Interviewer: This site on a receptor serine/threonine kinase is a greasy strip bordered by charges. How does a minibinder cover one while accommodating the other?

The target: MAPEVLDDTIQMDCFESYKRVDIWAFGLVLWEIARRTVSNGIVEDYKPPFHDMVPNDPSFEDMRKVVCVDQQRPNIPNRWFSDPTLTSIAKLMKECWYQNPSARLTALRIKKTLTKIDNSLDKIKADC

The starting binder: LSALQRMEIYYHVFLLLAKETESPDELEEVYRDFVRILRKLMKEAGYSREARRVYRDMVEVFRRALRVLRNN

Here is the predicted structure of the unmutated complex.
Amino acid sequence: MAPEVLDDTIQMDCFESYKRVDIWAFGLVLWEIARRTVSNGIVEDYKPPFHDMVPNDPSFEDMRKVVCVDQQRPNIPNRWFSDPTLTSIAKLMKECWYQNPSARLTALRIKKTLTKIDNSLDKIKADC
Amino acid sequence: LSALQRMEIYYHVFLLLAKETESPDELEEVYRDFVRILRKLMKEAGYSREARRVYRDMVEVFRRALRVLRNN
């Protein structure tokens, strides 16, 4: 749940506010997908976001403390930084998790970044 | 990242963009671009059952969103 929802500061009557909540959720999806991506023969077990910071079945207050008060975010495994693609994905997800909703990426910027990553992958395969 | 994982990521981006789109014409432009992207990736994924499912899900999201925009 995004910080502004947890601390009840979201502007409920603004379409832009809901788009930024969706960007936060997208970042969590990227984190989950990246953990399933193998690099150098390594992959993490499935864990939900914030699994190492809250008890099992956390309360709303447990989440608010971690996300809003302590401003913690899902941990990025060090192994990702040995892989250029996972490094780019890690940067992307961090830019979806700013406390300030207006600082988060837009959907168009995310698409543009993904396209750039795909072009880099295609070049590696093509042996051009 | 596997082709299937990239399809999953693009699908979620399509969900975001479809919510932002205000006209049927704009939605169709976005959809056309994503059809190209997902078809390429689905071929790279070997047209697996999972890849075909992700593509179908995007088509259904498009059809629902288009219906909403046309009905105002």

Designer: Its first helix lays I9, V13 and L16 along the target's nonpolar strip, while R6 and K19 pair with target D118 and D22. Every structure and outcome here is a model's prediction, plausible but never measured.

Interviewer: Is predicted binding lower or higher after binder changes Q5L and F34H?

Designer: Essentially the same. In helix 1, L5 trades a hydrogen bond to target T37 for packing against R36 and T37. In helix 2, H34 meets target K111 as phenylalanine does. The starting binder remains the working design.

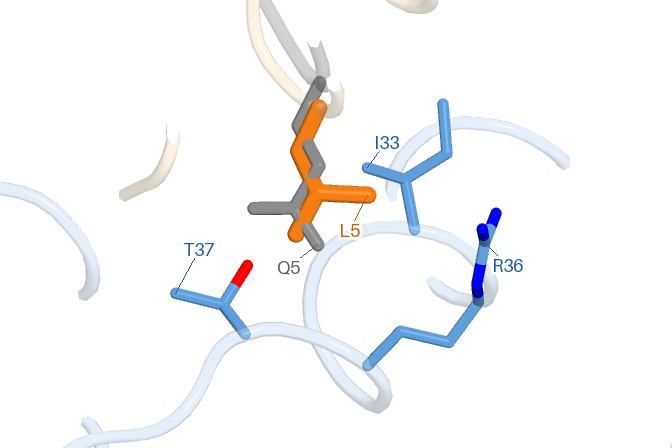
Q5L beside target I33, R36 and T37, with the old side chain gray, the new orange and the target blue. In every panel, a dashed line is a polar contact in that particular model; the description keeps to bonds found in a majority of the models.

Interviewer: Should L1M with E20Y engage the target more strongly?

Designer: Yes, by prediction, and this mutant becomes the working design. Terminal M1 keeps leucine's partners. E20 only rests against target K19, whereas Y20 spreads over F15, Y18, K19 and D22 and adds hydrogen bonds, which may explain the gain.

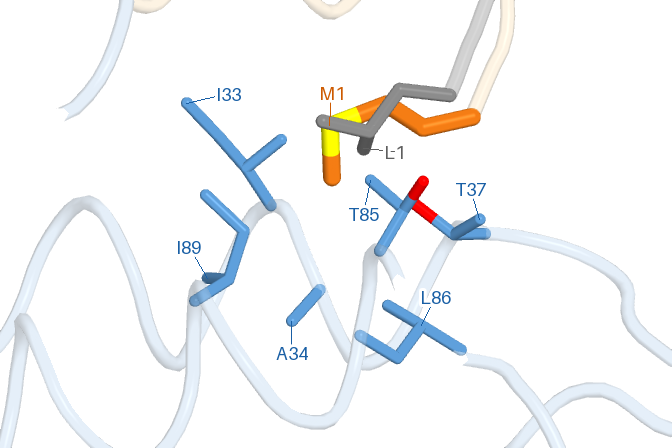
L1M near target T37, T85 and I89.

Interviewer: Is the E8D, L16F, E22D mutant a stronger or weaker predicted binder?

Designer: Far weaker. The shorter D8 loses a salt bridge to target R36, and F16 loses contact with target F26, perhaps because a rigid ring fits poorly there. Binder loop position 22 hardly participates either way.

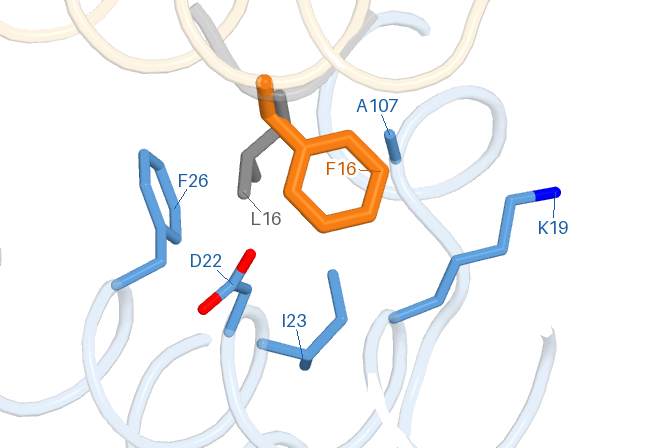
L16F among target D22, I23, F26 and A107.

Interviewer: Is modelled binding lower or higher after L16M and Y20E?

Designer: Higher, so both carry forward. Flexible M16 retains target D22, F26 and A107 and adds I23, while binder I9 gains F26. Restoring E20 surrenders tyrosine's contacts, so improved central packing may outweigh that loss.

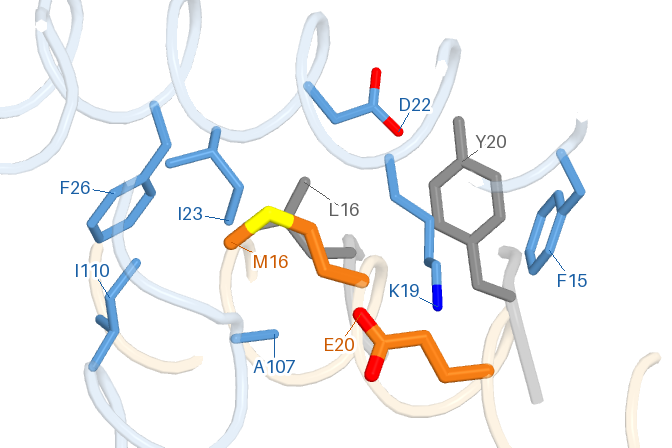
L16M and Y20E near target K19, I23 and F26.

Interviewer: Are M1L and Y10M expected to strengthen engagement?

Designer: No, they greatly weaken it, although L1 regains packing on target T37, T85 and I89. Helix 1's Y10 hydrogen-bonds to target D118 and the backbone of L114 and T115. Methionine keeps only L114 packing, the likelier source of trouble.

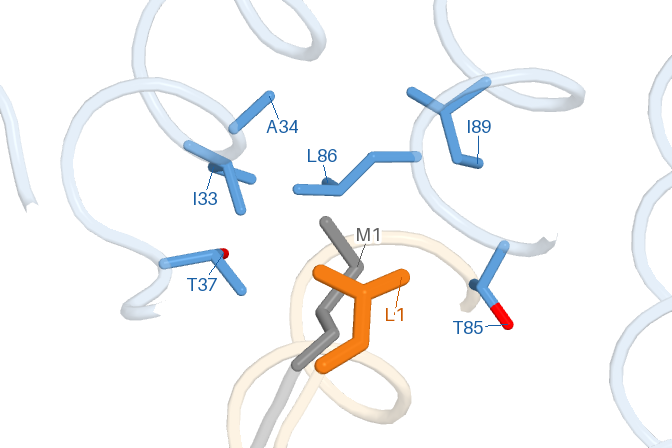
M1L near target T37, T85 and I89.

Interviewer: Does M16F, E20F, K40R make a stronger or weaker predicted binder?

Designer: Much weaker. F16 again misses target F26, and binder I9 loses it too. F20 adds contacts with target F15 and D22, but in helix 2, R40 drops lysine's salt bridge to D122. Blame could be shared.

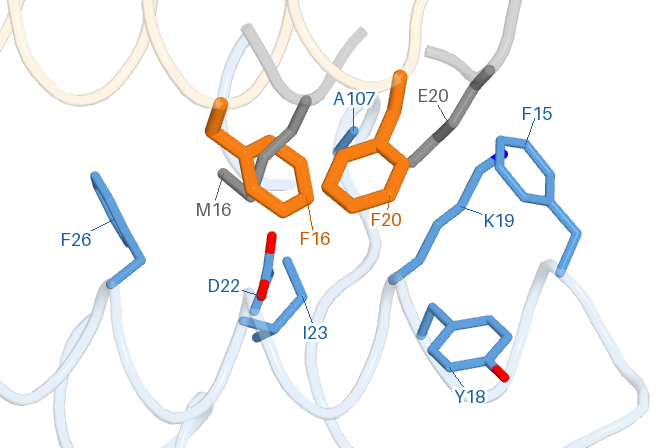
M16F and E20F near target F15, D22 and F26.

Interviewer: Does computed binding fall or rise with L17V and E20F?

Designer: It falls. Binder L17, late in helix 1, rests on target A107, L108 and K111, while shorter valine only grazes the first two. F20 gains D22 and A107, apparently without compensating.

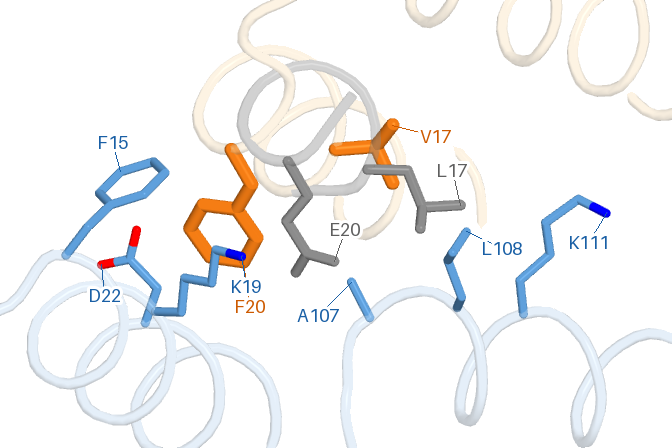
E20F and L17V near target K19, A107 and L108.

Interviewer: Should R6N, Y10F and H12T give a firmer hold?

Designer: No, the prediction is far worse, with no reliable bound arrangement. The changes remove the charge and hydroxyl that engage target D118, plus the ring against F26. Their separate costs are unknown.

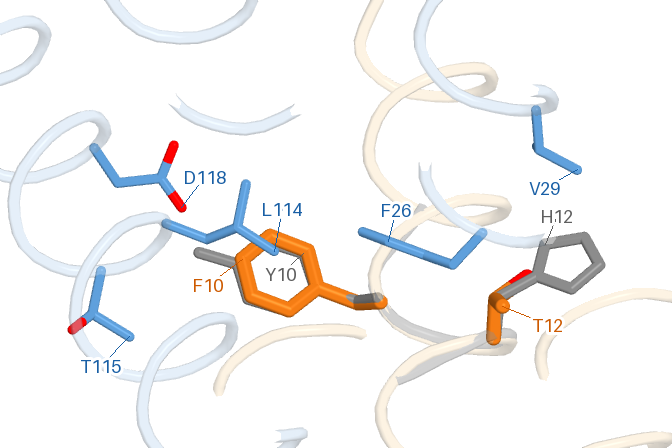
Y10F and H12T, overlaid on the working design's pose, near target F26, L114 and D118.

Interviewer: Is the D33E, I37L, E44A mutant predicted to be stronger or weaker?

Designer: About on par, so the working design stays. Along helix 2, E33 preserves the salt bridge to target K111, L37 loses marginal contacts, and A44 gives up pairing with target K125. That outlying pair seems dispensable.

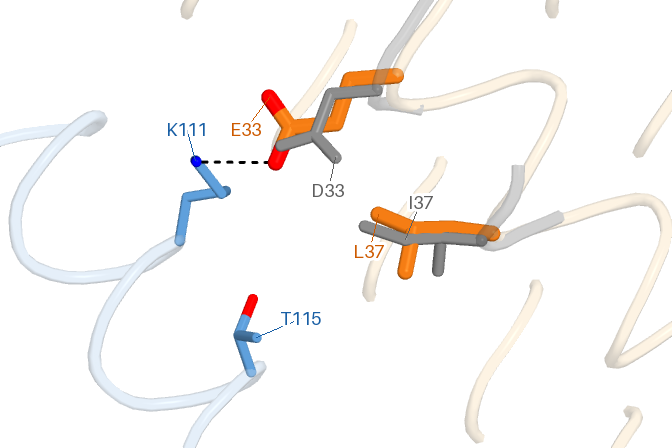
D33E and I37L near target K111 and T115.

Interviewer: Is predicted binding lower or higher after Q5W, R6L and L17E?

Designer: Much lower. W5 gains packing on target A34, L86 and I89, but L6 cannot form arginine's salt bridge to D118, and binder Y10 loses its bond there too. E17 pulls away from target L108, plausibly because charge suits that nonpolar patch badly.

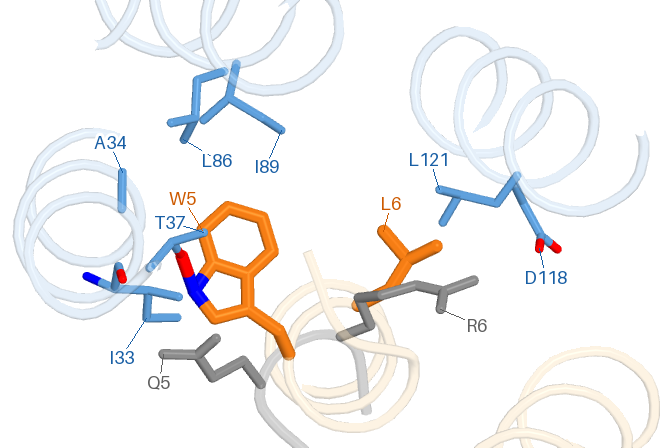
Q5W and R6L near target I33, I89 and D118.

Interviewer: Will Q5S, M16Y and K19V tighten the modelled interaction?

Designer: No, it is far poorer, and no dependable pose emerges. Serine shortens the reach toward target T37, tyrosine may crowd methionine's space, and valine cannot pair with target D22. Without a pose, these remain guesses.

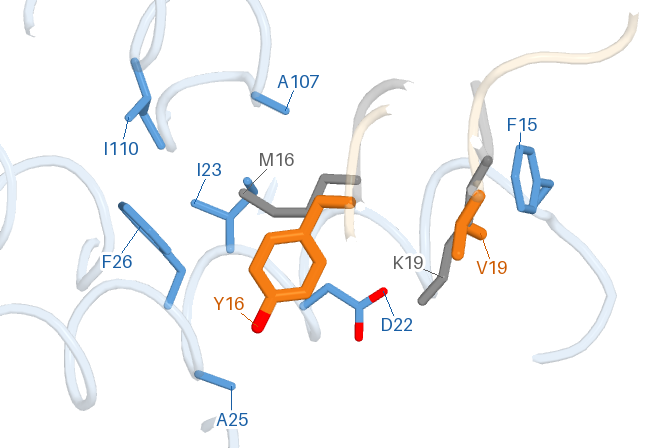
M16Y and K19V, near target D22, I23 and F26.

Interviewer: Is E20Q, K43R, E50D a stronger or weaker binder in the model?

Designer: Neither, and it isn't kept. Q20 leans on target K19 just as glutamate does, suggesting the negative charge is optional. Binder positions 43 and 50, in helices 2 and 3, make no lasting contact.

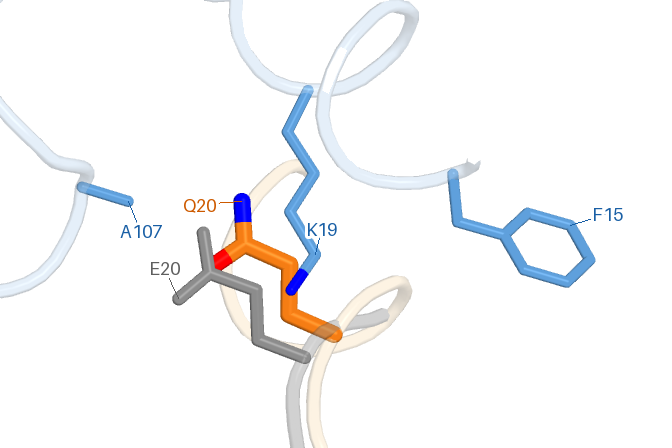
E20Q near target F15, K19 and A107.

Interviewer: Does expected binding go down or up with Q5E and L17P?

Designer: Down. E5 keeps the hydrogen bond to target T37 but leaves I33. P17 merely brushes target A107, and proline, lacking a backbone NH, may also distort the helix.

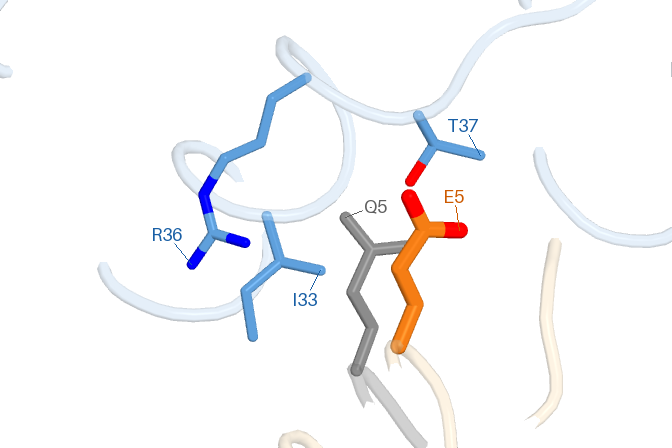
Q5E near target I33, R36 and T37.

Interviewer: Should L17T, K19R and F34H strengthen the binder's grip?

Designer: No, it is predicted to weaken. R19 preserves the salt bridge to target D22, and H34 still meets K111. That leaves T17 as the main suspect, since it is small and polar and abandons leucine's packing.

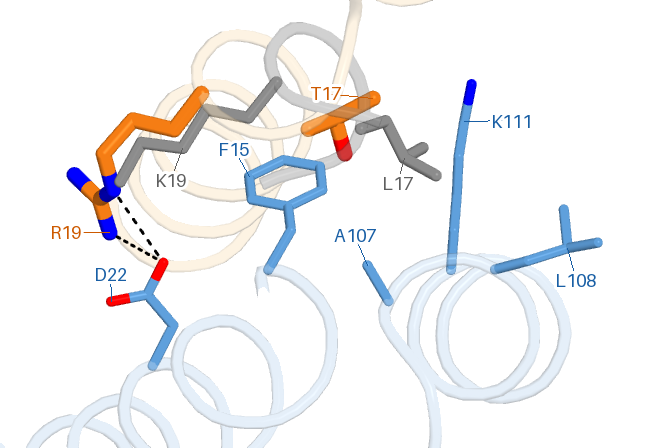
K19R and L17T near target D22, A107 and L108.

Interviewer: Is the K19Q, E20K mutant a stronger or weaker predicted binder?

Designer: Far weaker, with no trustworthy placement on the target. Glutamine removes the positive partner of target D22, while K20 would put a like charge beside the target's own K19. Either could be responsible.

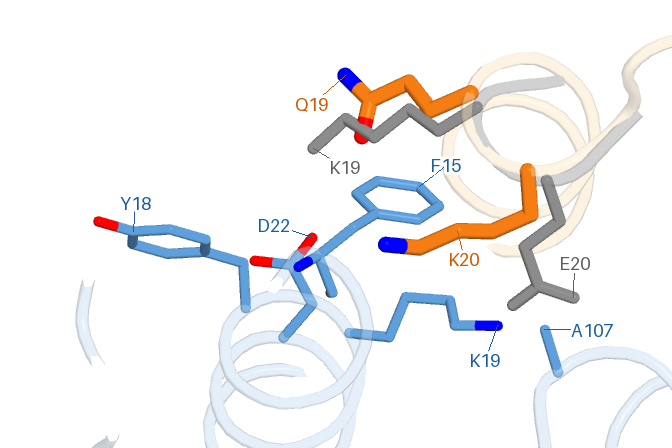
E20K and K19Q, overlaid on the working design's pose, near target K19 and D22.

Interviewer: Is computed binding lower or higher after E8R, E29R and G46N?

Designer: Higher, and this becomes the working design. These positions, in helix 1, helix 2 and a loop, make no persistent target contact before or after, so contacts don't explain the gain.

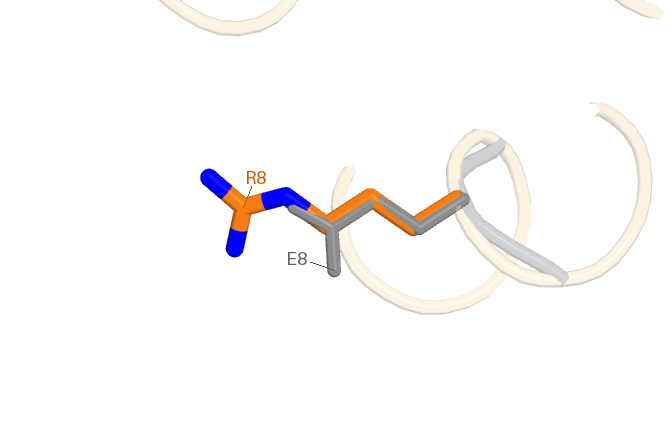
E8R, with no target residue close enough to draw.

Interviewer: Are R6Q and V13A expected to engage the target more strongly?

Designer: No, far less strongly. Q6 loses the salt bridge to target D118, and smaller A13 keeps F26 but loses K111. Binder I9 and Y10 also shed contacts, suggesting the helix sits less snugly.

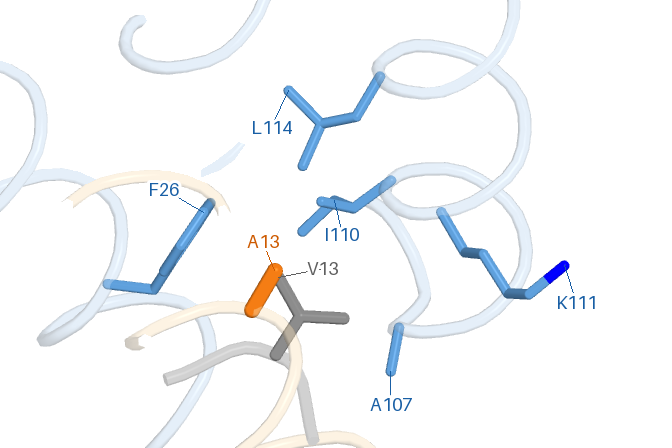
V13A near target F26, K111 and L114.

Interviewer: Which design comes out best overall?

Designer: The one carrying L1M, E8R, L16M, E29R and G46N. Its predicted binding is far better than the start's, with a confidently modelled interface.

Its sequence: MSALQRMRIYYHVFLMLAKETESPDELERVYRDFVRILRKLMKEANYSREARRVYRDMVEVFRRALRVLRNN

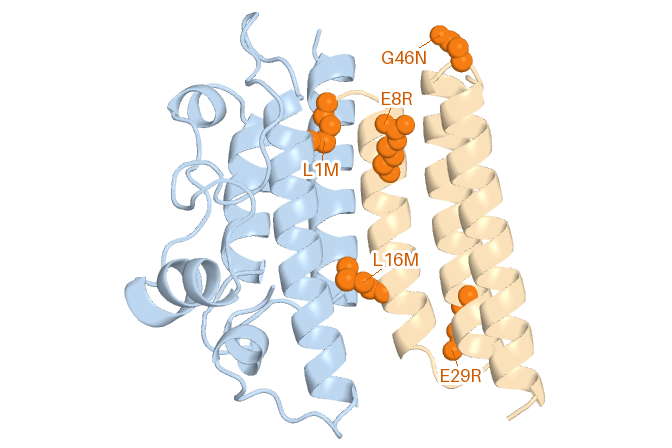
The final complex, with the target pale blue, the binder pale orange and side chains differing from the start as orange spheres.

Interviewer: What does this target want from a binder?

Designer: The predictions favor a helix with an aliphatic face: I9 and V13 against target F26, flexible M16 beside I23 and F26, and full-length leucine at 17 against A107 and L108. Around that face, they favor binder R6 and Y10 engaging target D118, and a positive residue at 19 for D22. Helix 2 adds an acid at 33 for target K111, and K40 for D122.

They disfavor aromatic rings at 16, short or polar replacements at 17, and losing the charges at 6 and 19 or the tyrosine at 10. Extra contacts at 5 or 20 don't reliably offset such losses. Because the changes come in groups, these are recurring patterns, and no single residue's effect is isolated.